User: The target is 8-oxo-dGTP diphosphatase from Bacillaceae.

Target sequence: MKKVAAAIIKDRDQLLIAKRHANDPLAGKWEFPGGKLEPGETPEECLVREIREELRIEIEIGSFYDDTVYGSKDQAIHLLFYWAEVMNGEVKPVVHDDVKWITIKELTRFDFAPADIPIVKRLEREYI

Starting binder: GENTYLARISRDENGRPAEVTFYLTEDGETRTYLYDLNERKFSLISNVPEPVEVSISSLSPDAQDLVDLLIEIAEEQRQ

Folding the sequences together gives this model.
Amino acid sequence: MKKVAAAIIKDRDQLLIAKRHANDPLAGKWEFPGGKLEPGETPEECLVREIREELRIEIEIGSFYDDTVYGSKDQAIHLLFYWAEVMNGEVKPVVHDDVKWITIKELTRFDFAPADIPIVKRLEREYI
Amino acid sequence: GENTYLARISRDENGRPAEVTFYLTEDGETRTYLYDLNERKFSLISNVPEPVEVSISSLSPDAQDLVDLLIEIAEEQRQ
């Protein structure tokens, strides 16, 4: 099963969400940004690399938050979610159609990718 | 249209896996199941007043493969 890491990047009371590119599967859905692990890579190493490539920022990885599995028999992904904070840089979306800093109360305004939905519901339950 | 599966590992206050929730969508219908890692009990929980213990073997072969894999992942994380 493919492993994917995602970062719940926090700045004070806001979280960074990103809108999937129009040419990607699930185009127009929102997600916590991240990417596929490379062979031998830890989830933390993956997130630092992917967030630098996708958003042009340096992040510090915090604790593991949650995980989901999504897909069909031969195409399922195991998605690992980590807390993170910005160490350096200003967010610049390189591959996403949009990015936003939002409060947890605002999460219900956005259509999230299926694999992210349980994380969104947990965040709402724990912090609202 | 195709079959899609979503699963989530729930953890106790010490961070150890305790339950796996499965949202199994087949032919447009989603059924929700729970696996208790302590009791090793698989239950249907959607559209029932109380959990109903069921066999993993009652699922479609593709759903069984995913359920078995996620239980294995959760058990490994408990070690």

Reply: Every structure and binding outcome here is predicted rather than measured.

User: With the starting binder as the reference, what does mutating its Leu6 to Phe do?

Reply: Leu6, on the binder's first strand, rests against the target's Tyr70 and Pro118. The candidate is predicted to bind worse. No reliable bound arrangement emerges, so it is only an inference that the ring is too bulky for this spot.

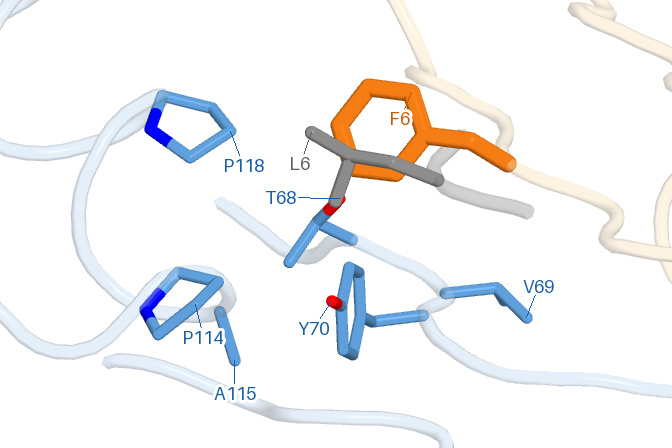
Binder Leu6 to Phe near target Tyr70 and Pro118, with the old side chain gray, the new one orange and target residues blue. Here and below, any dashes link polar atoms that lie close in one sampled model; only those that persist from model to model count as bonds in the text.

User: What about Arg8 to Glu?

Reply: Arg8, on the same strand, forms a salt bridge with target Asp66 but lies near the target's positive Arg122 and Arg125. Glu ranks lower. Its contacts are uncertain, though reversing the charge probably turns attraction to Asp66 into repulsion.

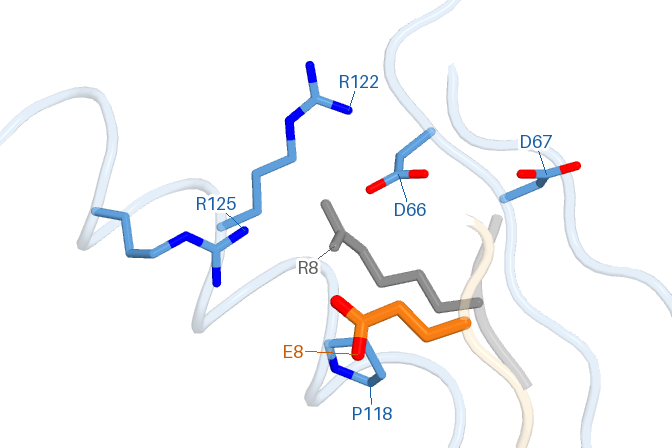
Binder Arg8 to Glu, with target Asp66, Arg122 and Arg125.

User: And Leu69 to Met?

Reply: The binder's Leu69 sits on its helix, against target Met1. This candidate ranks about level with the reference, which stays. The new side chain keeps that contact, suggesting that either hydrophobic residue serves.

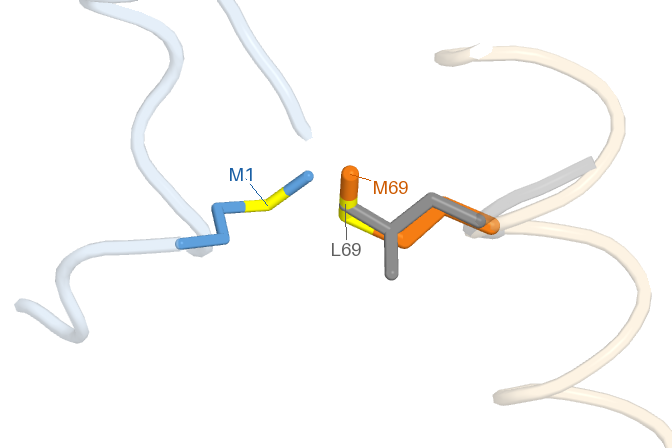
Binder Leu69 to Met beside target Met1.

User: How does Leu6 to Ile fare?

Reply: This replaces the leucine touching target Tyr70 and Pro118 with its isomer. It comes out behind in the prediction, with no dependable placement. Ile branches closer to the backbone, so shape may matter here as well as hydrophobicity.

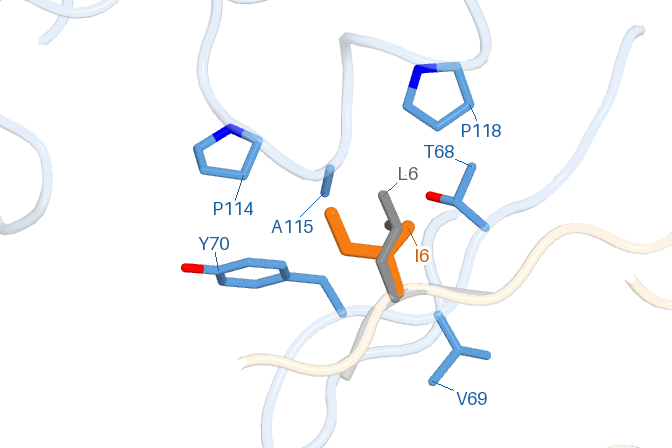
Binder Leu6 to Ile, with target Tyr70, Ala115 and Pro118.

User: What happens with Arg11 to Glu?

Reply: Arg11, on the binder's first strand, lies against target Phe64 and forms a salt bridge with target Asp67. The mutation is predicted to weaken binding. The new contacts are unclear, but Glu would lose the bridge and bring two negative charges together.

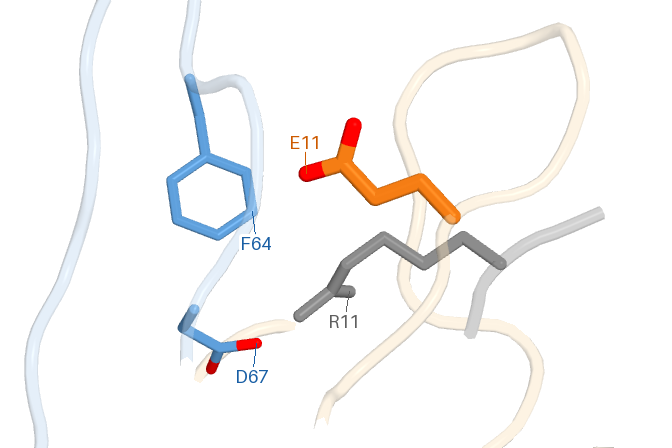
Binder Arg11 to Glu, with target Phe64 and Asp67.

User: And Arg11 to Lys together with Leu66 to Asn?

Reply: Arg11 engages target Phe64 and Asp67, while Leu66, on the binder's helix, grazes target Met1, Val69 and Ala76. The pair ranks lower and yields no trustworthy complex. Lys keeps the charge with less reach, and Asn puts a polar group by a nonpolar patch, so either could be responsible.

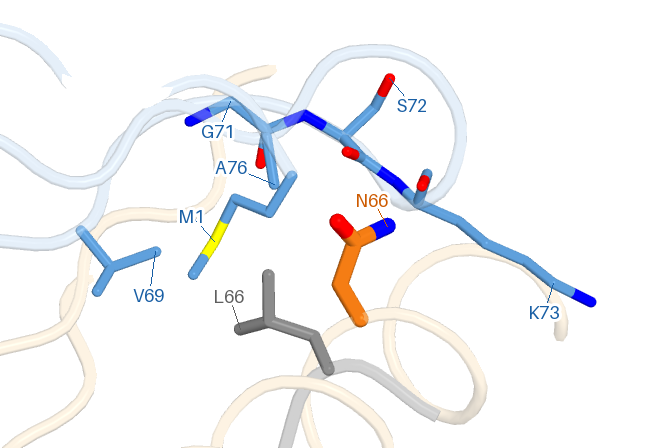
Binder Leu66 to Asn, with target Met1, Val69 and Ala76.

User: What about Asn3 to Tyr with Ile73 to Val?

Reply: Asn3, in a binder loop, brushes target Gly71 and Ser72, and Ile73, on the helix, just reaches target His78. This candidate is predicted to bind worse. Its placement is uncertain, and those faint contacts do not explain the loss.

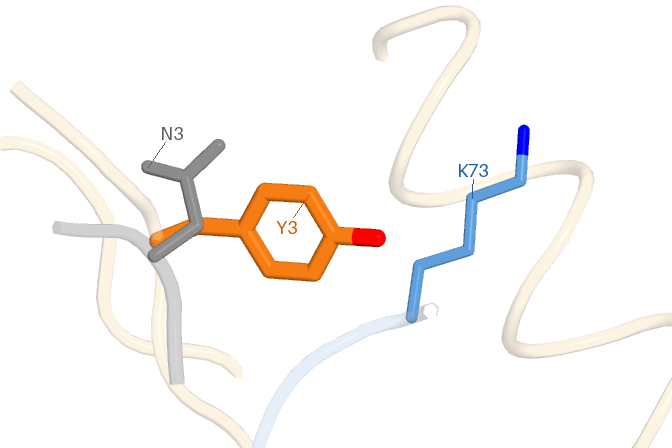
Binder Asn3 to Tyr near target Lys73.

User: How does Gln77 to Lys compare?

Reply: Gln77, near the end of the binder's helix, makes only glancing contact with target Asp67 and His78. Predicted binding is essentially unchanged, so the reference stands. Without a reliable complex, there is no evidence that Lys pairs with Asp67.

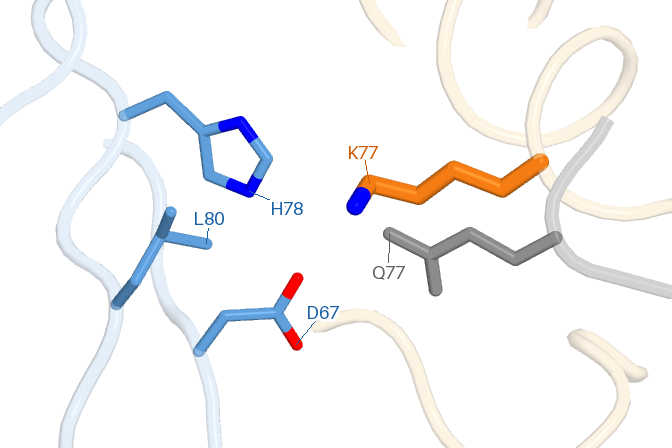
Binder Gln77 to Lys, with target Asp67, His78 and Leu80.

User: And Gln77 to Arg?

Reply: The same light contacts with target Asp67 and His78 are at stake. Arg comes out behind in the prediction, with its position unresolved. Since Lys ranks level, positive charge alone is an unlikely cause; the larger end group may fit less well.

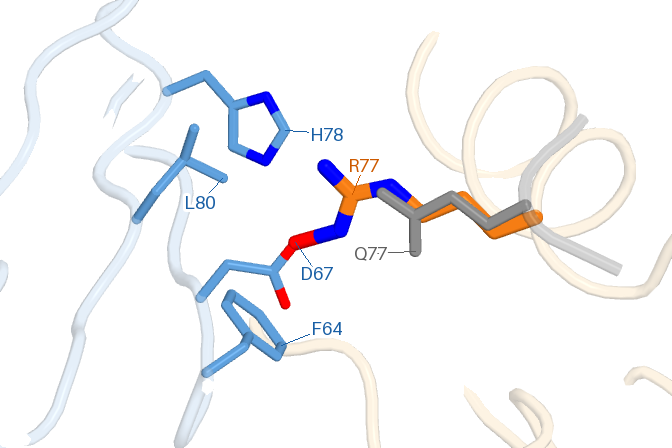
Binder Gln77 to Arg, with target Phe64, Asp67 and His78.

User: What does Arg8 to Glu do alongside Leu69 to His?

Reply: Arg8 pairs with target Asp66, and Leu69 leans on target Met1. Together the mutations are predicted to weaken binding, and no clear arrangement results. Glu already ranks lower alone, so the effect of the more polar His cannot be separated out.

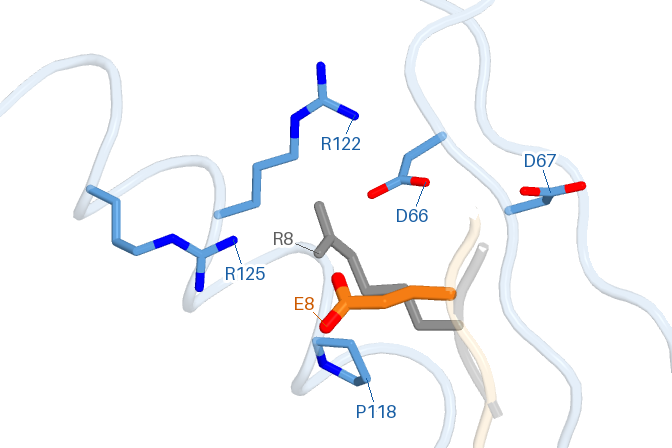
Binder Arg8 to Glu near target Asp66, Pro118 and Arg122.

User: How about Thr32 to Val with Gln77 to Met?

Reply: Thr32, on the binder's third strand, has no consistent target contact, and Gln77 skims target Asp67 and His78. The candidate ranks lower. It cannot be placed with confidence, and the contacts offer no explanation.

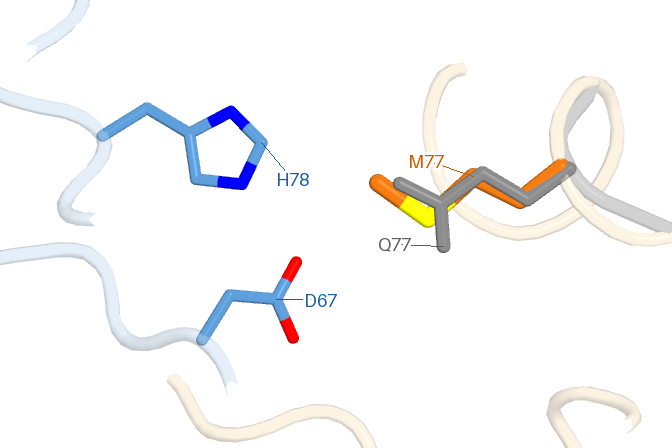
Binder Gln77 to Met, overlaid on the reference's pose, with target Asp67 and His78.

User: And Leu6 to Met plus Arg11 to Ala?

Reply: Leu6 meets target Tyr70 and Pro118, while Arg11 meets target Phe64 and Asp67. This combination is predicted to bind worse, and its geometry is uncertain. Ala cannot form the salt bridge, which is a plausible cost, though Met may contribute too.

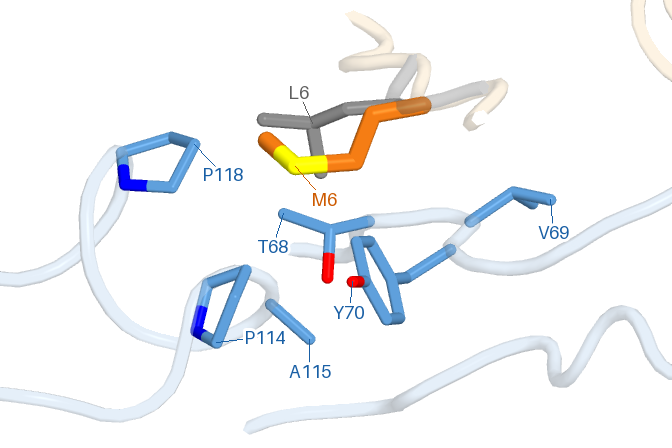
Binder Leu6 to Met, overlaid on the reference's pose, with target Tyr70 and Pro118.

User: What about Leu6 to Asn with Ala7 to Pro?

Reply: Beside Leu6 and its contacts with target Tyr70 and Pro118, binder Ala7 makes a backbone hydrogen bond with target Val69. The candidate comes out behind in the prediction, without a settled pose. Asn is polar, and Pro lacks a backbone NH and tends to disrupt strands, so both are suspects.

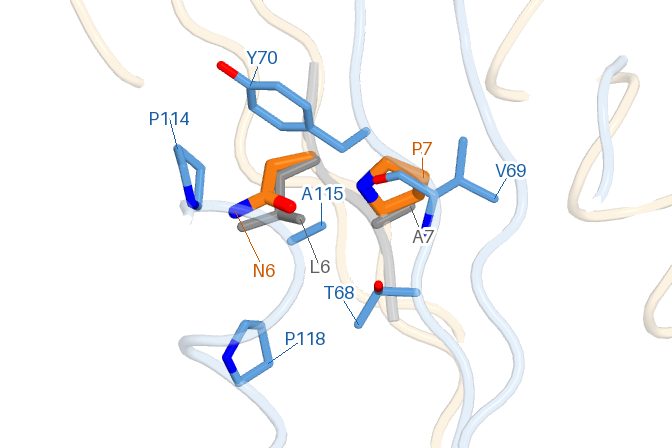
Binder Leu6 to Asn and Ala7 to Pro, overlaid on the reference's pose, with target Val69, Tyr70 and Pro118.

User: How does Arg8 to His fare?

Reply: Arg8 has its salt bridge to target Asp66, close to target Arg122 and Arg125. His is predicted to bind far better, and this candidate becomes the reference. His8 hydrogen-bonds to Asp66 and fits against target Asp66, Thr68 and Pro118. The compact, mostly neutral ring probably keeps a polar link while easing repulsion from the target's arginines.

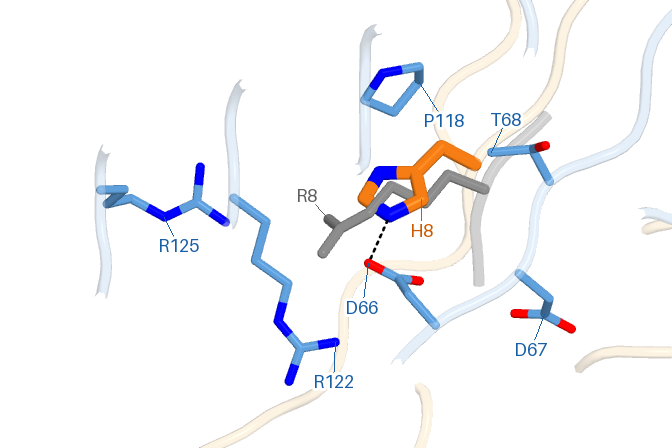
Binder Arg8 to His, with target Asp66, Thr68, Pro118 and Arg122.

User: From that reference, what do Thr4 to Pro and His8 to Arg do?

Reply: Thr4, on the binder's first strand, lightly touches target Gly71, and His8 contacts target Asp66, Thr68 and Pro118. The pair ranks far lower, with no dependable complex. Restoring Arg presumably undoes the gain from His, and Pro may also disturb the strand.

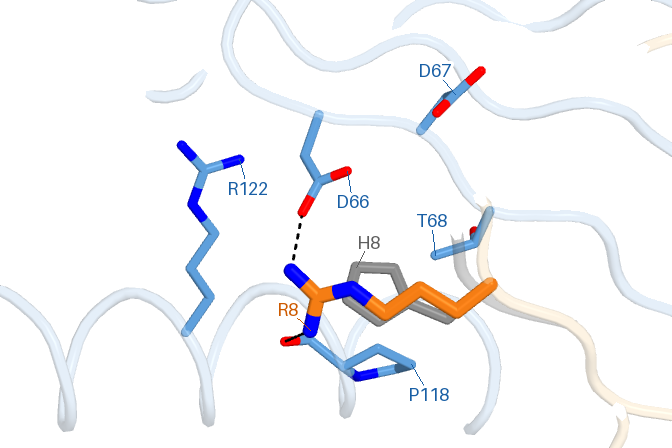
Binder His8 to Arg, with target Asp66, Thr68 and Arg122.

User: And Leu6 to Tyr?

Reply: Leu6 is the binder's contact with target Tyr70 and Pro118. Tyr comes out far behind in the prediction. Its contacts cannot be assigned, but as with Phe, an aromatic ring may be too large.

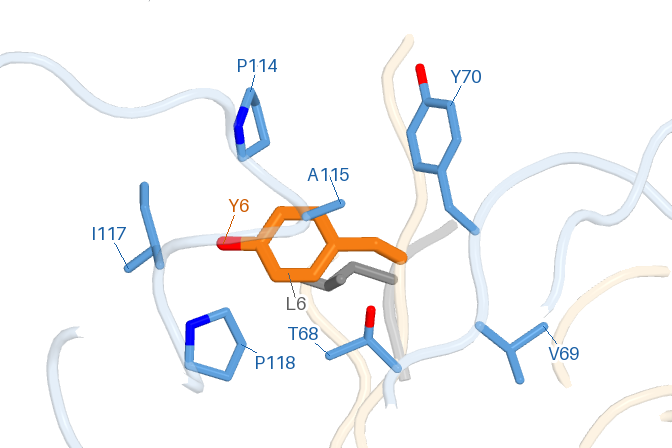
Binder Leu6 to Tyr, with target Tyr70, Ile117 and Pro118.

User: What about Leu66 to Phe with Leu70 to Val?

Reply: Both are on the binder's helix, where Leu66 grazes target Val69 and Ala76, and Leu70 rests on Val69. The candidate ranks far higher and becomes the reference, keeping His8. Phe66 and Val70 both sit against target Val69. Binder Ile9 gains contact with target Asp67, and binder Ile73 with target Met1, while binder Asp62 loses its salt bridge to target Lys73. A larger residue paired with a smaller one may seat the helix more snugly, but neither mutation can be credited alone.

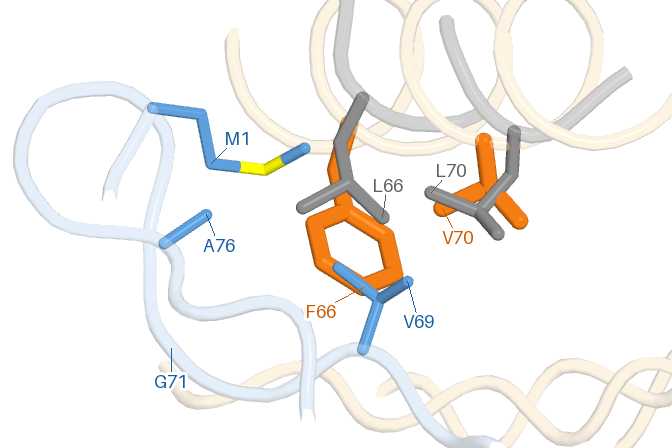
Binder Leu66 to Phe and Leu70 to Val, with target Met1, Val69 and Ala76.

User: What does His8 to Arg do by itself on this reference?

Reply: His8 hydrogen-bonds to target Asp66 and touches target Thr68 and Pro118. The mutation is predicted to weaken binding. Arg forms a salt bridge with Asp66 and still touches Pro118, and binder Ile9 gains a backbone hydrogen bond with target Asp67. Losing the Thr68 contact and placing a positive charge near target Arg122 and Arg125 apparently outweigh those gains.

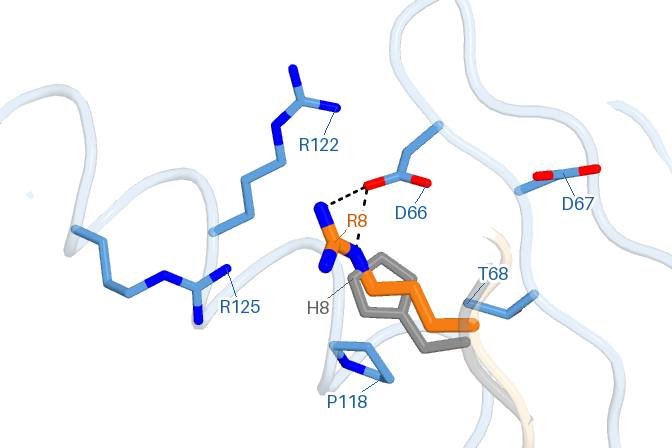
Binder His8 to Arg, with target Asp66, Arg122 and Arg125.

User: And His8 to Met?

Reply: Again, His8 supplies the hydrogen bond to target Asp66 and contacts with target Thr68 and Pro118. Met is predicted to bind far worse. It lies against target Asp66, Pro118 and Arg122, but loses the hydrogen bond and the Thr68 contact. Since Arg costs less, a polar partner for Asp66 seems important.

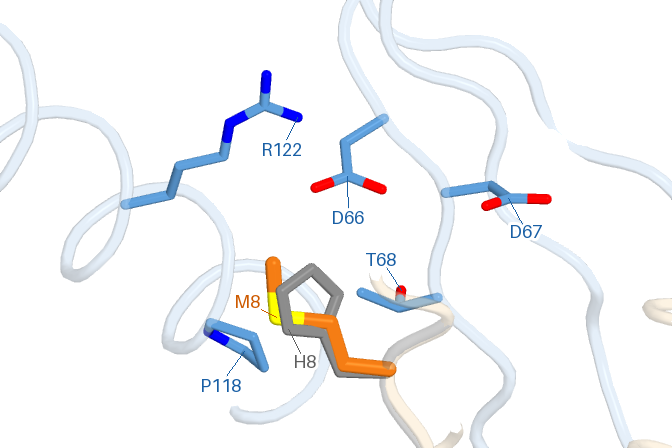
Binder His8 to Met, with target Asp66, Pro118 and Arg122.

User: Which design ranks highest overall, and what does this target want from a binder?

Reply: The best carries Arg8 to His, Leu66 to Phe and Leu70 to Val. It is predicted to bind far better than the start, with a confidently modelled interface.

Final binder: GENTYLAHISRDENGRPAEVTFYLTEDGETRTYLYDLNERKFSLISNVPEPVEVSISSLSPDAQDFVDLVIEIAEEQRQ

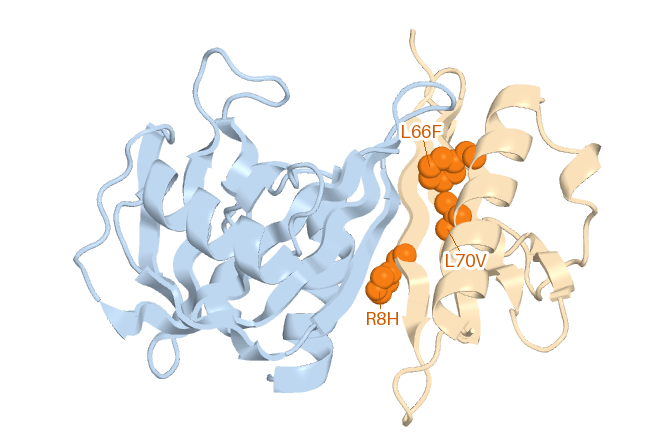
The whole final complex, with the target pale blue, the binder pale orange and side chains that differ from the start as orange spheres.

The predictions favor a binder strand that pairs with the target's, through backbone hydrogen bonds from binder Tyr5 and Ala7 to target Gly71 and Val69. Along it, they favor Leu at position 6 against target Tyr70, Ala115 and Pro118; His at 8 as a compact hydrogen-bonding partner for target Asp66; and Arg at 11 for target Phe64 and Asp67.

On the binder's helix, they favor hydrophobic side chains: Phe66 and Val70 together over target Val69, and Leu69 and Ile73 against target Met1, with Met tolerated at binder position 69 in the starting design. Binder Gln77 adds a hydrogen bond to target Asp67.

They disfavor aromatic residues or Ile at binder position 6, acidic residues at 8 or 11, Arg or Met in place of His8, and Arg at 77. Proline in the pairing strand and polar residues on the helix's contact face also look unfavorable, though these appear only alongside other mutations.